Side-chain changes in a nanobody against a Mesorhizobium DUF5615 protein

A tryptophan on one of the target's helices is the most distinctive residue of the site, a broad aromatic surface among largely charged and polar neighbours. The target is a DUF5615 domain-containing protein from an unclassified Mesorhizobium, possibly a single domain of it, and the binder is a nanobody. All structures and outcomes here are computed predictions, untested by experiment.

Target sequence: MLKLMLDENISPALNKPLWEMQVDTTSTRDRNMLKAGDHEVWKVAQDEDRSVVTINYGDFERLARLTPRHAGLVIIPSGRGRDGQLKLIQSVVESVRAENAVLPSFRGRVFKISEDGTISVEQTPDPQAARVALRVVS

Starting nanobody: QVQLVESGGGLVQAGGSLRLSCAASGFTSGGFEMYWYRQAPGKEREWVAAISQSGGSPEYADSVKGRFTISRDNAKNTVYLQMNSLKPEDTAVYYCYVSYRGSYWGQGTQVTVSA

The predicted pose of the binder on its target:
């Protein structure tokens, strides 16, 4: 099941419609983490295999670059109400499920949604996998 | 390791009631959120209810709101689903789900509601 952690700038009212889509969704508000730093939120999200959803890439984008094989990061535009946020998150969930209906995953990827709704995906490099491959060749 | 055991399913007439239980074990710390899902023959699995660690914020699918009540007993690590005013469309296998360092499902319990 796909899993999300909604950052404080994402409406916690999205939990129910996402649960109806079979997306395991929680938020920093539900976890009493509104005063927590991004590093703490990121650690909990990784421990639980949850993609973080945020309107602001702040420290999360840096944390993703430092965490090969992370659980995923979704960055959506600011200035959207609850329904606008839901539509954008739904589009990412649908896109990921269309890629692999059996084992859909956000893992290791940063999803950036532009103002026009276009989804841009960046794979975080895994230096560990590259180093293992070089040892086998040599 | 985390184990979930559902019980309380069975055959019941429309308008009747059943109480499902989900006993959870294998947690090393803290609470967890617990969910009920159901799957009817030939349909996709659907979410039914959710309950927070504290039990203070239950949520329900619109199709069961007012008829079903989710509750938990943290001393027993058990979650309950009280199902009242049952309808034939409630016929399904009911699954307990927990998200705790992974995704854990029970084996399911059959609920059959006859007209």
């Amino acid at each position: 099941m796909l899993k999300l952690m909604l950052d404080e700038n994402i409406s916690p009212a999205l939990n129910k419609p996402l649960w109806e889509m079979q997306v395991d969704t929680t938020s920093t508000r539900d976890r009493n983490m509104l005063k927590a730093g991004d590093h703490e939120v990121w650690k909990v999200a990784q421990d639980e295999d949850r993609s973080v959803v945020t309107i602001n890439y702040g420290d999360f984008e840096r944390l993703a670059r430092l965490t090969p094989r992370h659980a995923g990061l979704v960055i959506i535009p600011s200035g959207r109400g609850r329904d606008g946020q839901l539509k954008l998150i739904q589009s990412v969930v649908e896109s990921v499920r269309a890629e692999n209906a059996v084992l859909p995953s956000f893992r290791g990827r940063v999803f950036k949604i532009s103002e026009d709704g276009t989804i841009s995906v960046e794979q975080t490099p895994d230096p560990q996998a590259a180093r293992v491959a070089l040892r086998v060749v040599s | 390791q985390v184990q979930l055991v559902e019980s309380g399913g069975g055959l019941v007439q429309a308008g009747g009631s059943l109480r499902l239980s989900c006993a959870a074990s294998g947690f090393t710390s803290g609470g967890f959120e617990m969910y009920w899902y159901r799957q009817a023959p030939g349909k996709e699995r659907e979410w039914v209810a959710a309950i927070s660690q504290s039990g203070g914020s239950p949520e329900y699918a619109d199709s069961v709101k007012g008829r079903f009540t989710i509750s938990r007993d943290n001393a027993k690590n058990t979650v309950y689903l009280q199902m009242n005013s049952l309808k034939p469309e409630d016929t399904a296998v009911y699954y307990c789900y927990v998200s705790y360092r992974g995704s854990y499902w029970g084996q399911g319990t059959q609920v059959t509601v006859s007209a």

Numbering runs sequentially along each chain, with no antibody scheme. Each mutant is built from and compared with the best design so far, called the reference. Changed residues belong to the binder, and their contact partners to the target.

The first mutant is Gly102Ser, in CDR3, where the glycine backbone hydrogen-bonds to the target's Lys3. The change is predicted to make the nanobody bind worse. No reliable complex emerges, perhaps because the loop needs glycine's flexibility or small size.

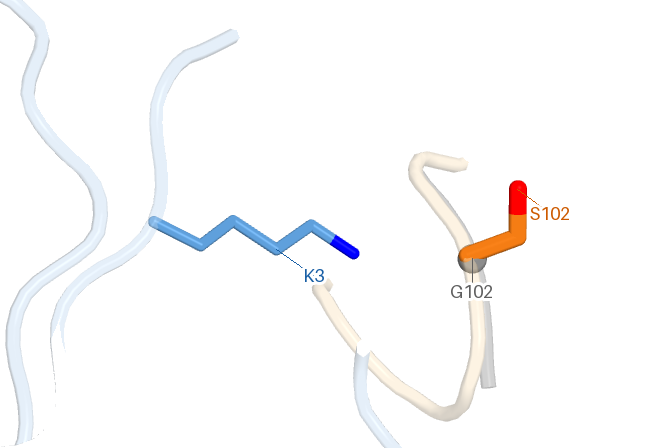
Gly102Ser laid onto the reference pose near Lys3, with the old side chain gray, the new one orange and target residues blue. Throughout, dashed lines are the polar contacts of just the one model drawn; only those that persist from model to model count as bonds in the text.

Tyr97Trp alters a CDR3 residue that rests against the target's Met1 and Asp24 and hydrogen-bonds to the latter. The predicted verdict on binding is unfavorable. The mutant cannot be placed with confidence; the larger indole may fit poorly, and it lacks tyrosine's hydroxyl.

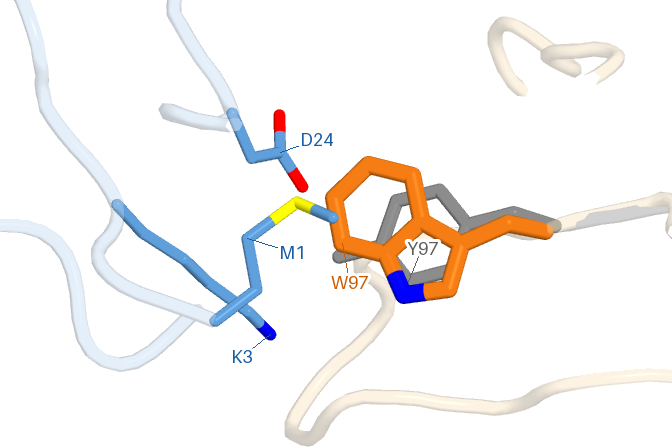
Tyr97Trp laid onto the reference pose beside the target's Met1, Lys3 and Asp24.

In Ser99Lys/Ser103Asn, Ser99 starts with hydrogen bonds to the target's Lys3, Asp24 and Arg50, while Ser103 only grazes Lys3. The modelled interaction is weaker than the reference's. The pose becomes uncertain. A lysine between basic residues is a plausible cause, though neither change is isolated.

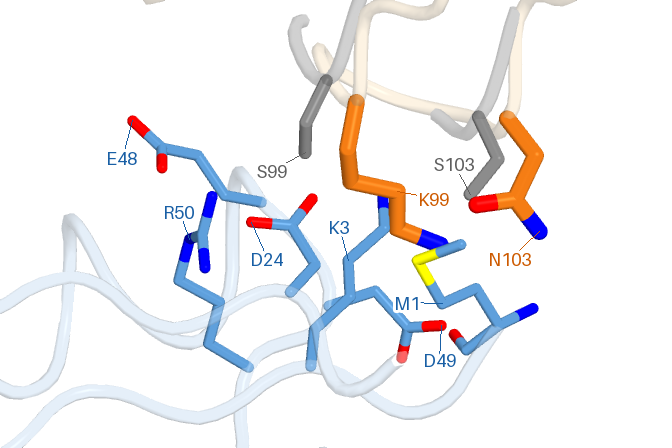
Ser99Lys/Ser103Asn laid onto the reference pose near the target's Lys3, Asp24 and Arg50.

Tyr97Glu/Gly102Glu replaces both the ring against Met1 and Asp24 and the glycine bonded to Lys3. Its computed binding is judged worse. With no dependable pose, the two acids' contributions cannot be separated here.

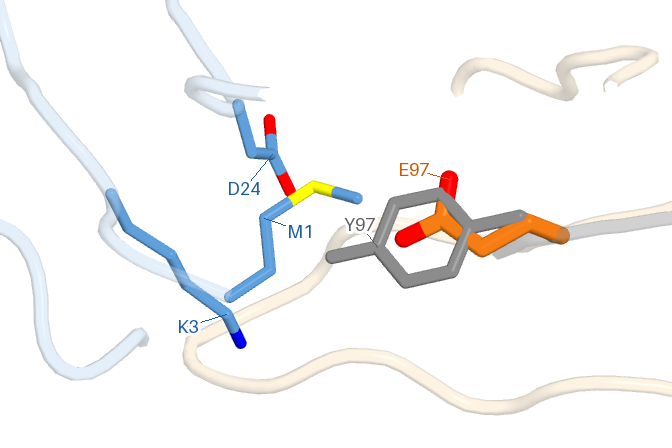
Tyr97Glu from the double mutant, laid onto the reference pose near the target's Met1, Lys3 and Asp24.

Tyr97Glu alone removes the same ring and its hydrogen bond to Asp24. It is predicted to be detrimental, again leaving the pose unresolved. This change therefore suffices, probably because it withdraws cover from Met1 and sets one carboxylate beside another.

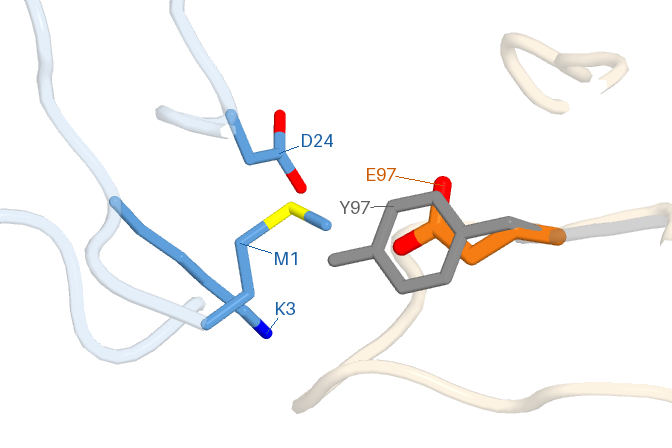
Tyr97Glu laid onto the reference pose beside the target's Met1, Lys3 and Asp24.

Ser103Phe enlarges the serine that brushes the target's Lys3. The nanobody is expected to bind worse. No convincing complex forms, which so slight an original contact does not explain, although the ring may crowd the loop.

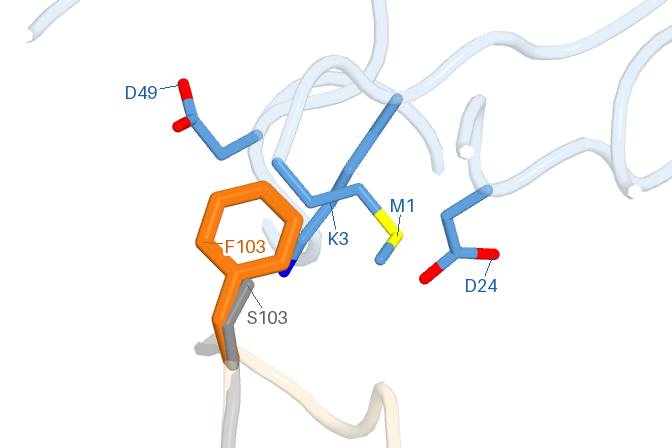
Ser103Phe laid onto the reference pose near the target's Met1, Lys3, Asp24 and Asp49.

Tyr35Trp/Gly55Ile changes a CDR1 tyrosine lying against the target's tryptophan, Trp19, and a CDR2 glycine with no steady contact. The predicted verdict is favorable, and this mutant becomes the reference. Trp35 spans Trp19 and Asp24, Ile55 skims Asp30, and the binder's Asp62 no longer sits near the like-charged Glu20. Broader aromatic contact may help, but the two changes share the credit.

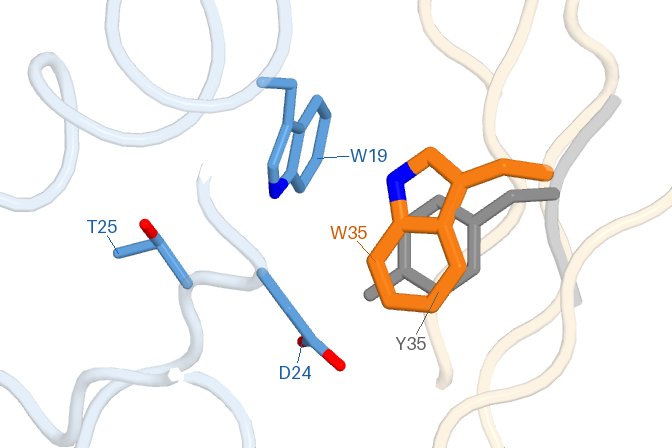
Tyr35Trp beside the target's Trp19, Asp24 and Thr25.

Next comes Glu33Tyr/Tyr100Ser. Glu33 hydrogen-bonds to the target's Thr26 and forms a salt bridge with Arg31, but lies close to the acidic Asp30; Tyr100 lightly touches Lys3 and Glu48. The modelled interaction is stronger, and both changes are kept. Tyr33 lies against Trp19 and Asp30 and hydrogen-bonds to the latter, while the Ser100 backbone bonds to Lys3. Trading repulsion for packing plausibly outweighs the lost salt bridge and the lapsed hydrogen bonds from Gly102 to Lys3 and Arg45 to Gln22, though neither change is tested alone.

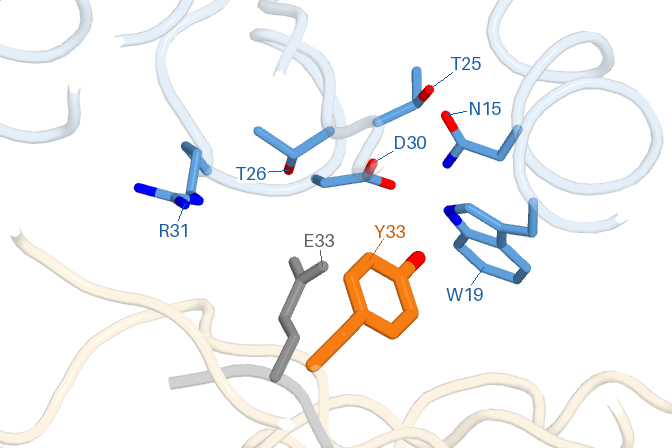
Glu33Tyr among the target's Trp19, Thr26, Asp30 and Arg31.

Ser103Thr adds a methyl group to the serine at the edge of Lys3. Its computed binding is judged worse. Thr103 makes the same faint contact, while the binder's Trp35 leaves Asp24 and its Asp62 again approaches Glu20. These shifts offer no clear explanation.

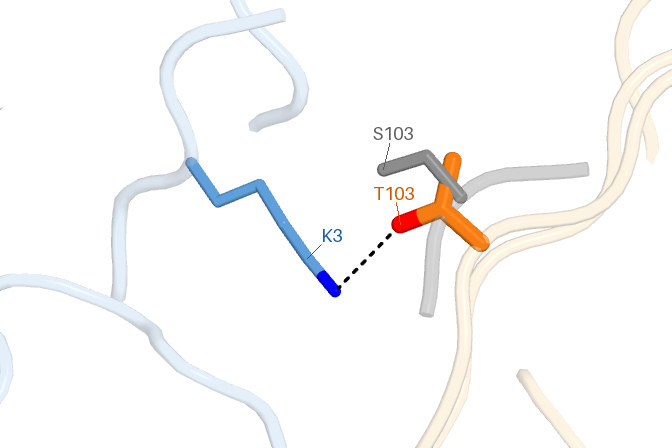
Ser103Thr beside the target's Lys3.

Phe32His changes a CDR1 ring that only brushes the target's Arg31 and Glu48. It is predicted to be highly beneficial and enters the reference. His32 lies against Arg31 and hydrogen-bonds to both residues, probably because imidazole can donate and accept hydrogen bonds where a phenyl ring cannot. The binder's Arg45 also regains its bond to Gln22. The gain comes despite the same Trp35 and Asp62 shifts seen with Ser103Thr.

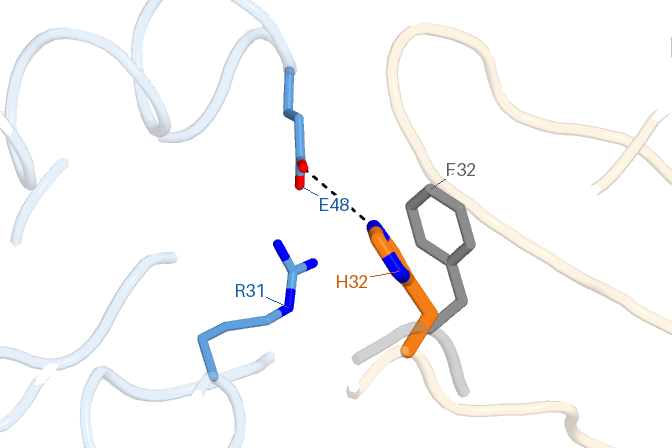
Phe32His with the target's Arg31 and Glu48.

Tyr33Asp/Trp35Tyr replaces two rings that touch the target's Trp19, the first also bonded to Asp30. The pair is predicted to make the nanobody bind worse. Asp33 forms a salt bridge with Arg31 and Tyr35 still meets Trp19, but His32 loses its hold on Arg31 and Glu48. The new charge pair seems a poor exchange for those contacts and the ring at position 33.

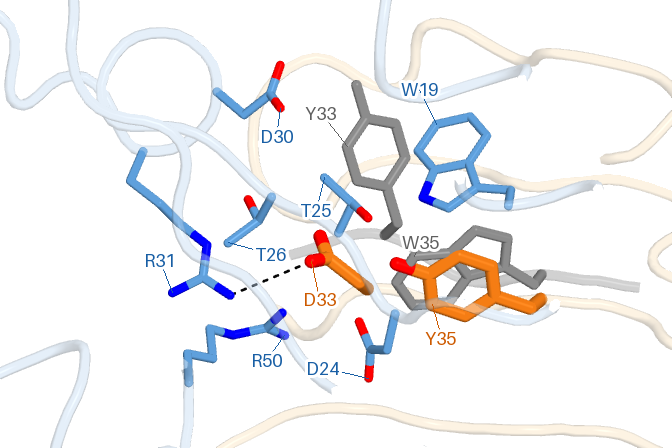
Tyr33Asp/Trp35Tyr near the target's Trp19, Asp30 and Arg31.

In Arg101Lys/Ser103Arg, the original arginine lies against the target's Asp47 in a salt bridge, and the serine grazes Lys3 and Asp24. The predicted verdict is strongly unfavorable. No trustworthy pose remains. Lysine may replace the guanidinium poorly, or Arg103 may crowd and repel Lys3.

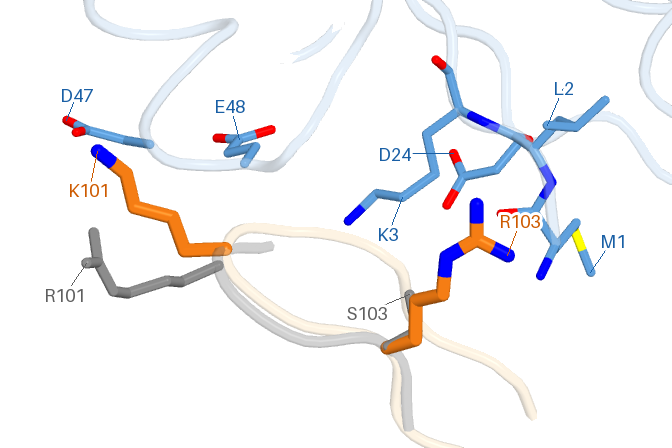
Arg101Lys/Ser103Arg laid onto the reference pose near the target's Lys3, Asp24 and Asp47.

Gly30His/Gly31Lys adds side chains in CDR1, where Gly30 has no steady contact and Gly31 skims the target's Asp30 and Arg31. The modelled interaction is far weaker. His30 finds no partner, Lys31 merely brushes Arg31, and His32 loses its bond to Glu48. The glycines may permit the loop shape that positions His32.

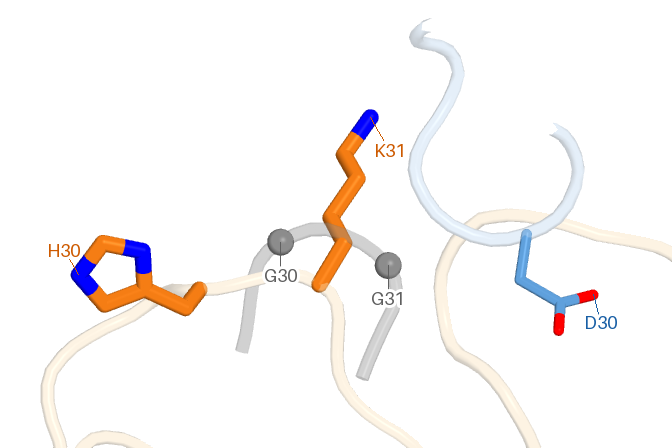
Gly30His/Gly31Lys near the target's Asp30.

Gly31Ile/Trp35Tyr changes that same glycine beside Asp30 and Arg31, together with the ring against Trp19. Its computed binding is judged much worse. Tyr35 keeps touching Trp19, but Ile31 makes no lasting contact, and hydrogen bonds vanish from His32 to Glu48 and from the binder's Ser54 to the Asp30 backbone. This again suggests a disturbed CDR1, although Trp35Tyr may contribute.

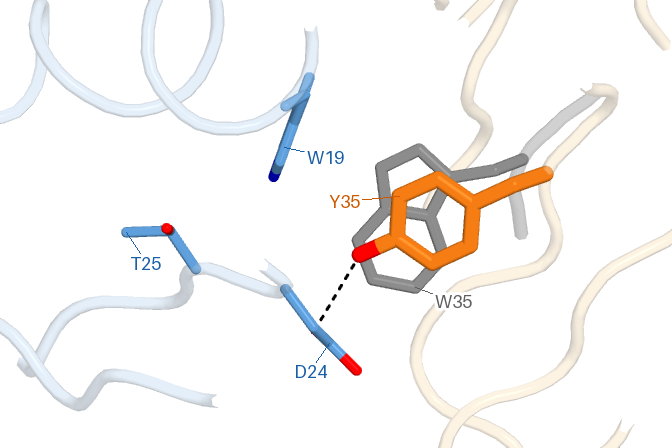
Trp35Tyr beside the target's Trp19, Asp24 and Thr25.

Ser100Tyr/Ser103Thr alters the serine whose backbone bonds to the target's Lys3 and the one that grazes Lys3 and Asp24. It is predicted to be highly detrimental. Thr103 gains a hydrogen bond to Lys3, but Tyr100 has no steady partner. The links from Arg101 to Asp47, His32 to Glu48 and Arg45 to Gln22 also break, suggesting that the added bulk displaces CDR3 and its neighbours.

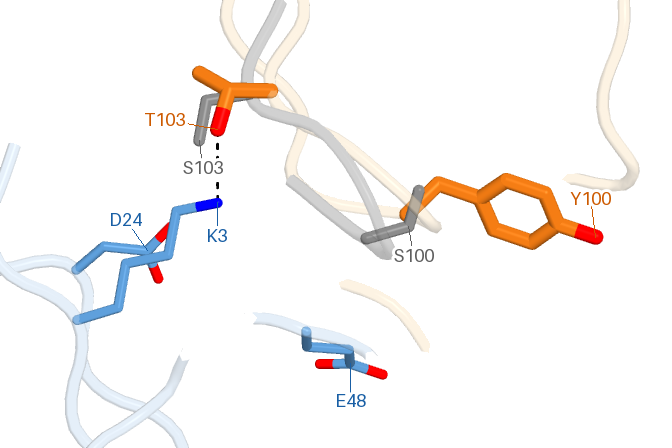
Ser100Tyr/Ser103Thr near the target's Lys3, Asp24 and Glu48.

Ala50Met lengthens a CDR2 side chain that sits against the target's Trp19. The nanobody is expected to bind far worse. Met50 still touches Trp19 and Ile55 reaches Asn32, but Tyr33 leaves Trp19 and His32 loses its hydrogen bonds to Arg31 and Glu48. Methionine probably overfills the space and pushes CDR1 aside.

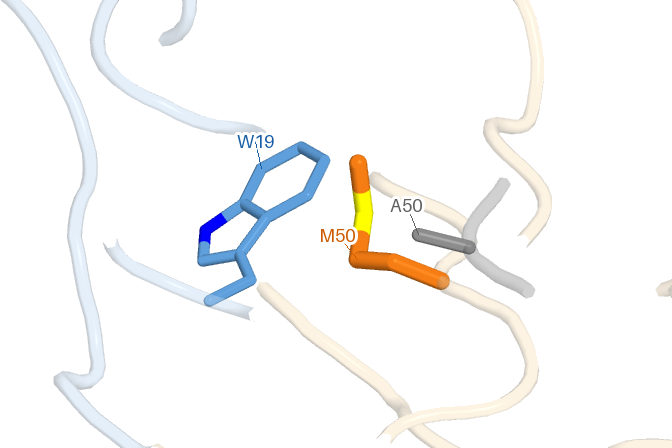
Ala50Met against the target's Trp19.

The best design overall is the reference established by Phe32His, carrying Phe32His/Glu33Tyr/Tyr35Trp/Gly55Ile/Tyr100Ser. It is predicted to bind far better than the starting nanobody, with a confidently modelled interface.

Final nanobody: QVQLVESGGGLVQAGGSLRLSCAASGFTSGGHYMWWYRQAPGKEREWVAAISQSIGSPEYADSVKGRFTISRDNAKNTVYLQMNSLKPEDTAVYYCYVSSRGSYWGQGTQVTVSA

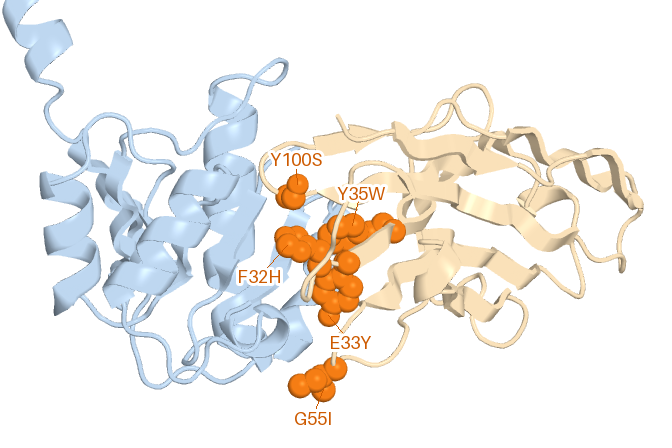
The final complex, with the target pale blue, the binder pale orange and side chains that differ from the start as orange spheres.

The predictions favor a binder that surrounds the target's Trp19 with aromatic rings, here Tyr33, Trp35 and Trp47, while keeping position 50 small. The target's Arg31 and Glu48 suit a ring capable of hydrogen bonding, as in His32, and its Asp30 suits the neutral donor Tyr33. In CDR3, the models favor Tyr97 against Met1 and Asp24, small polar serines at 99 and 100 near Lys3, and Arg101 opposite Asp47. Framework residues complete the interface, with Arg45 at the target's Gln22, Tyr60 and Asp62 at Lys16, and Trp105 at Met1.

The same predictions disfavor acids at binder positions 33 and 97, both close to target aspartates, and added bulk at 50, 97, 102 and 103. They also favor retaining the glycines at 30 and 31 and the serines at 99 and 100, though that evidence comes only from paired changes. A new contact is not expected to help if it costs His32 its hydrogen bonds.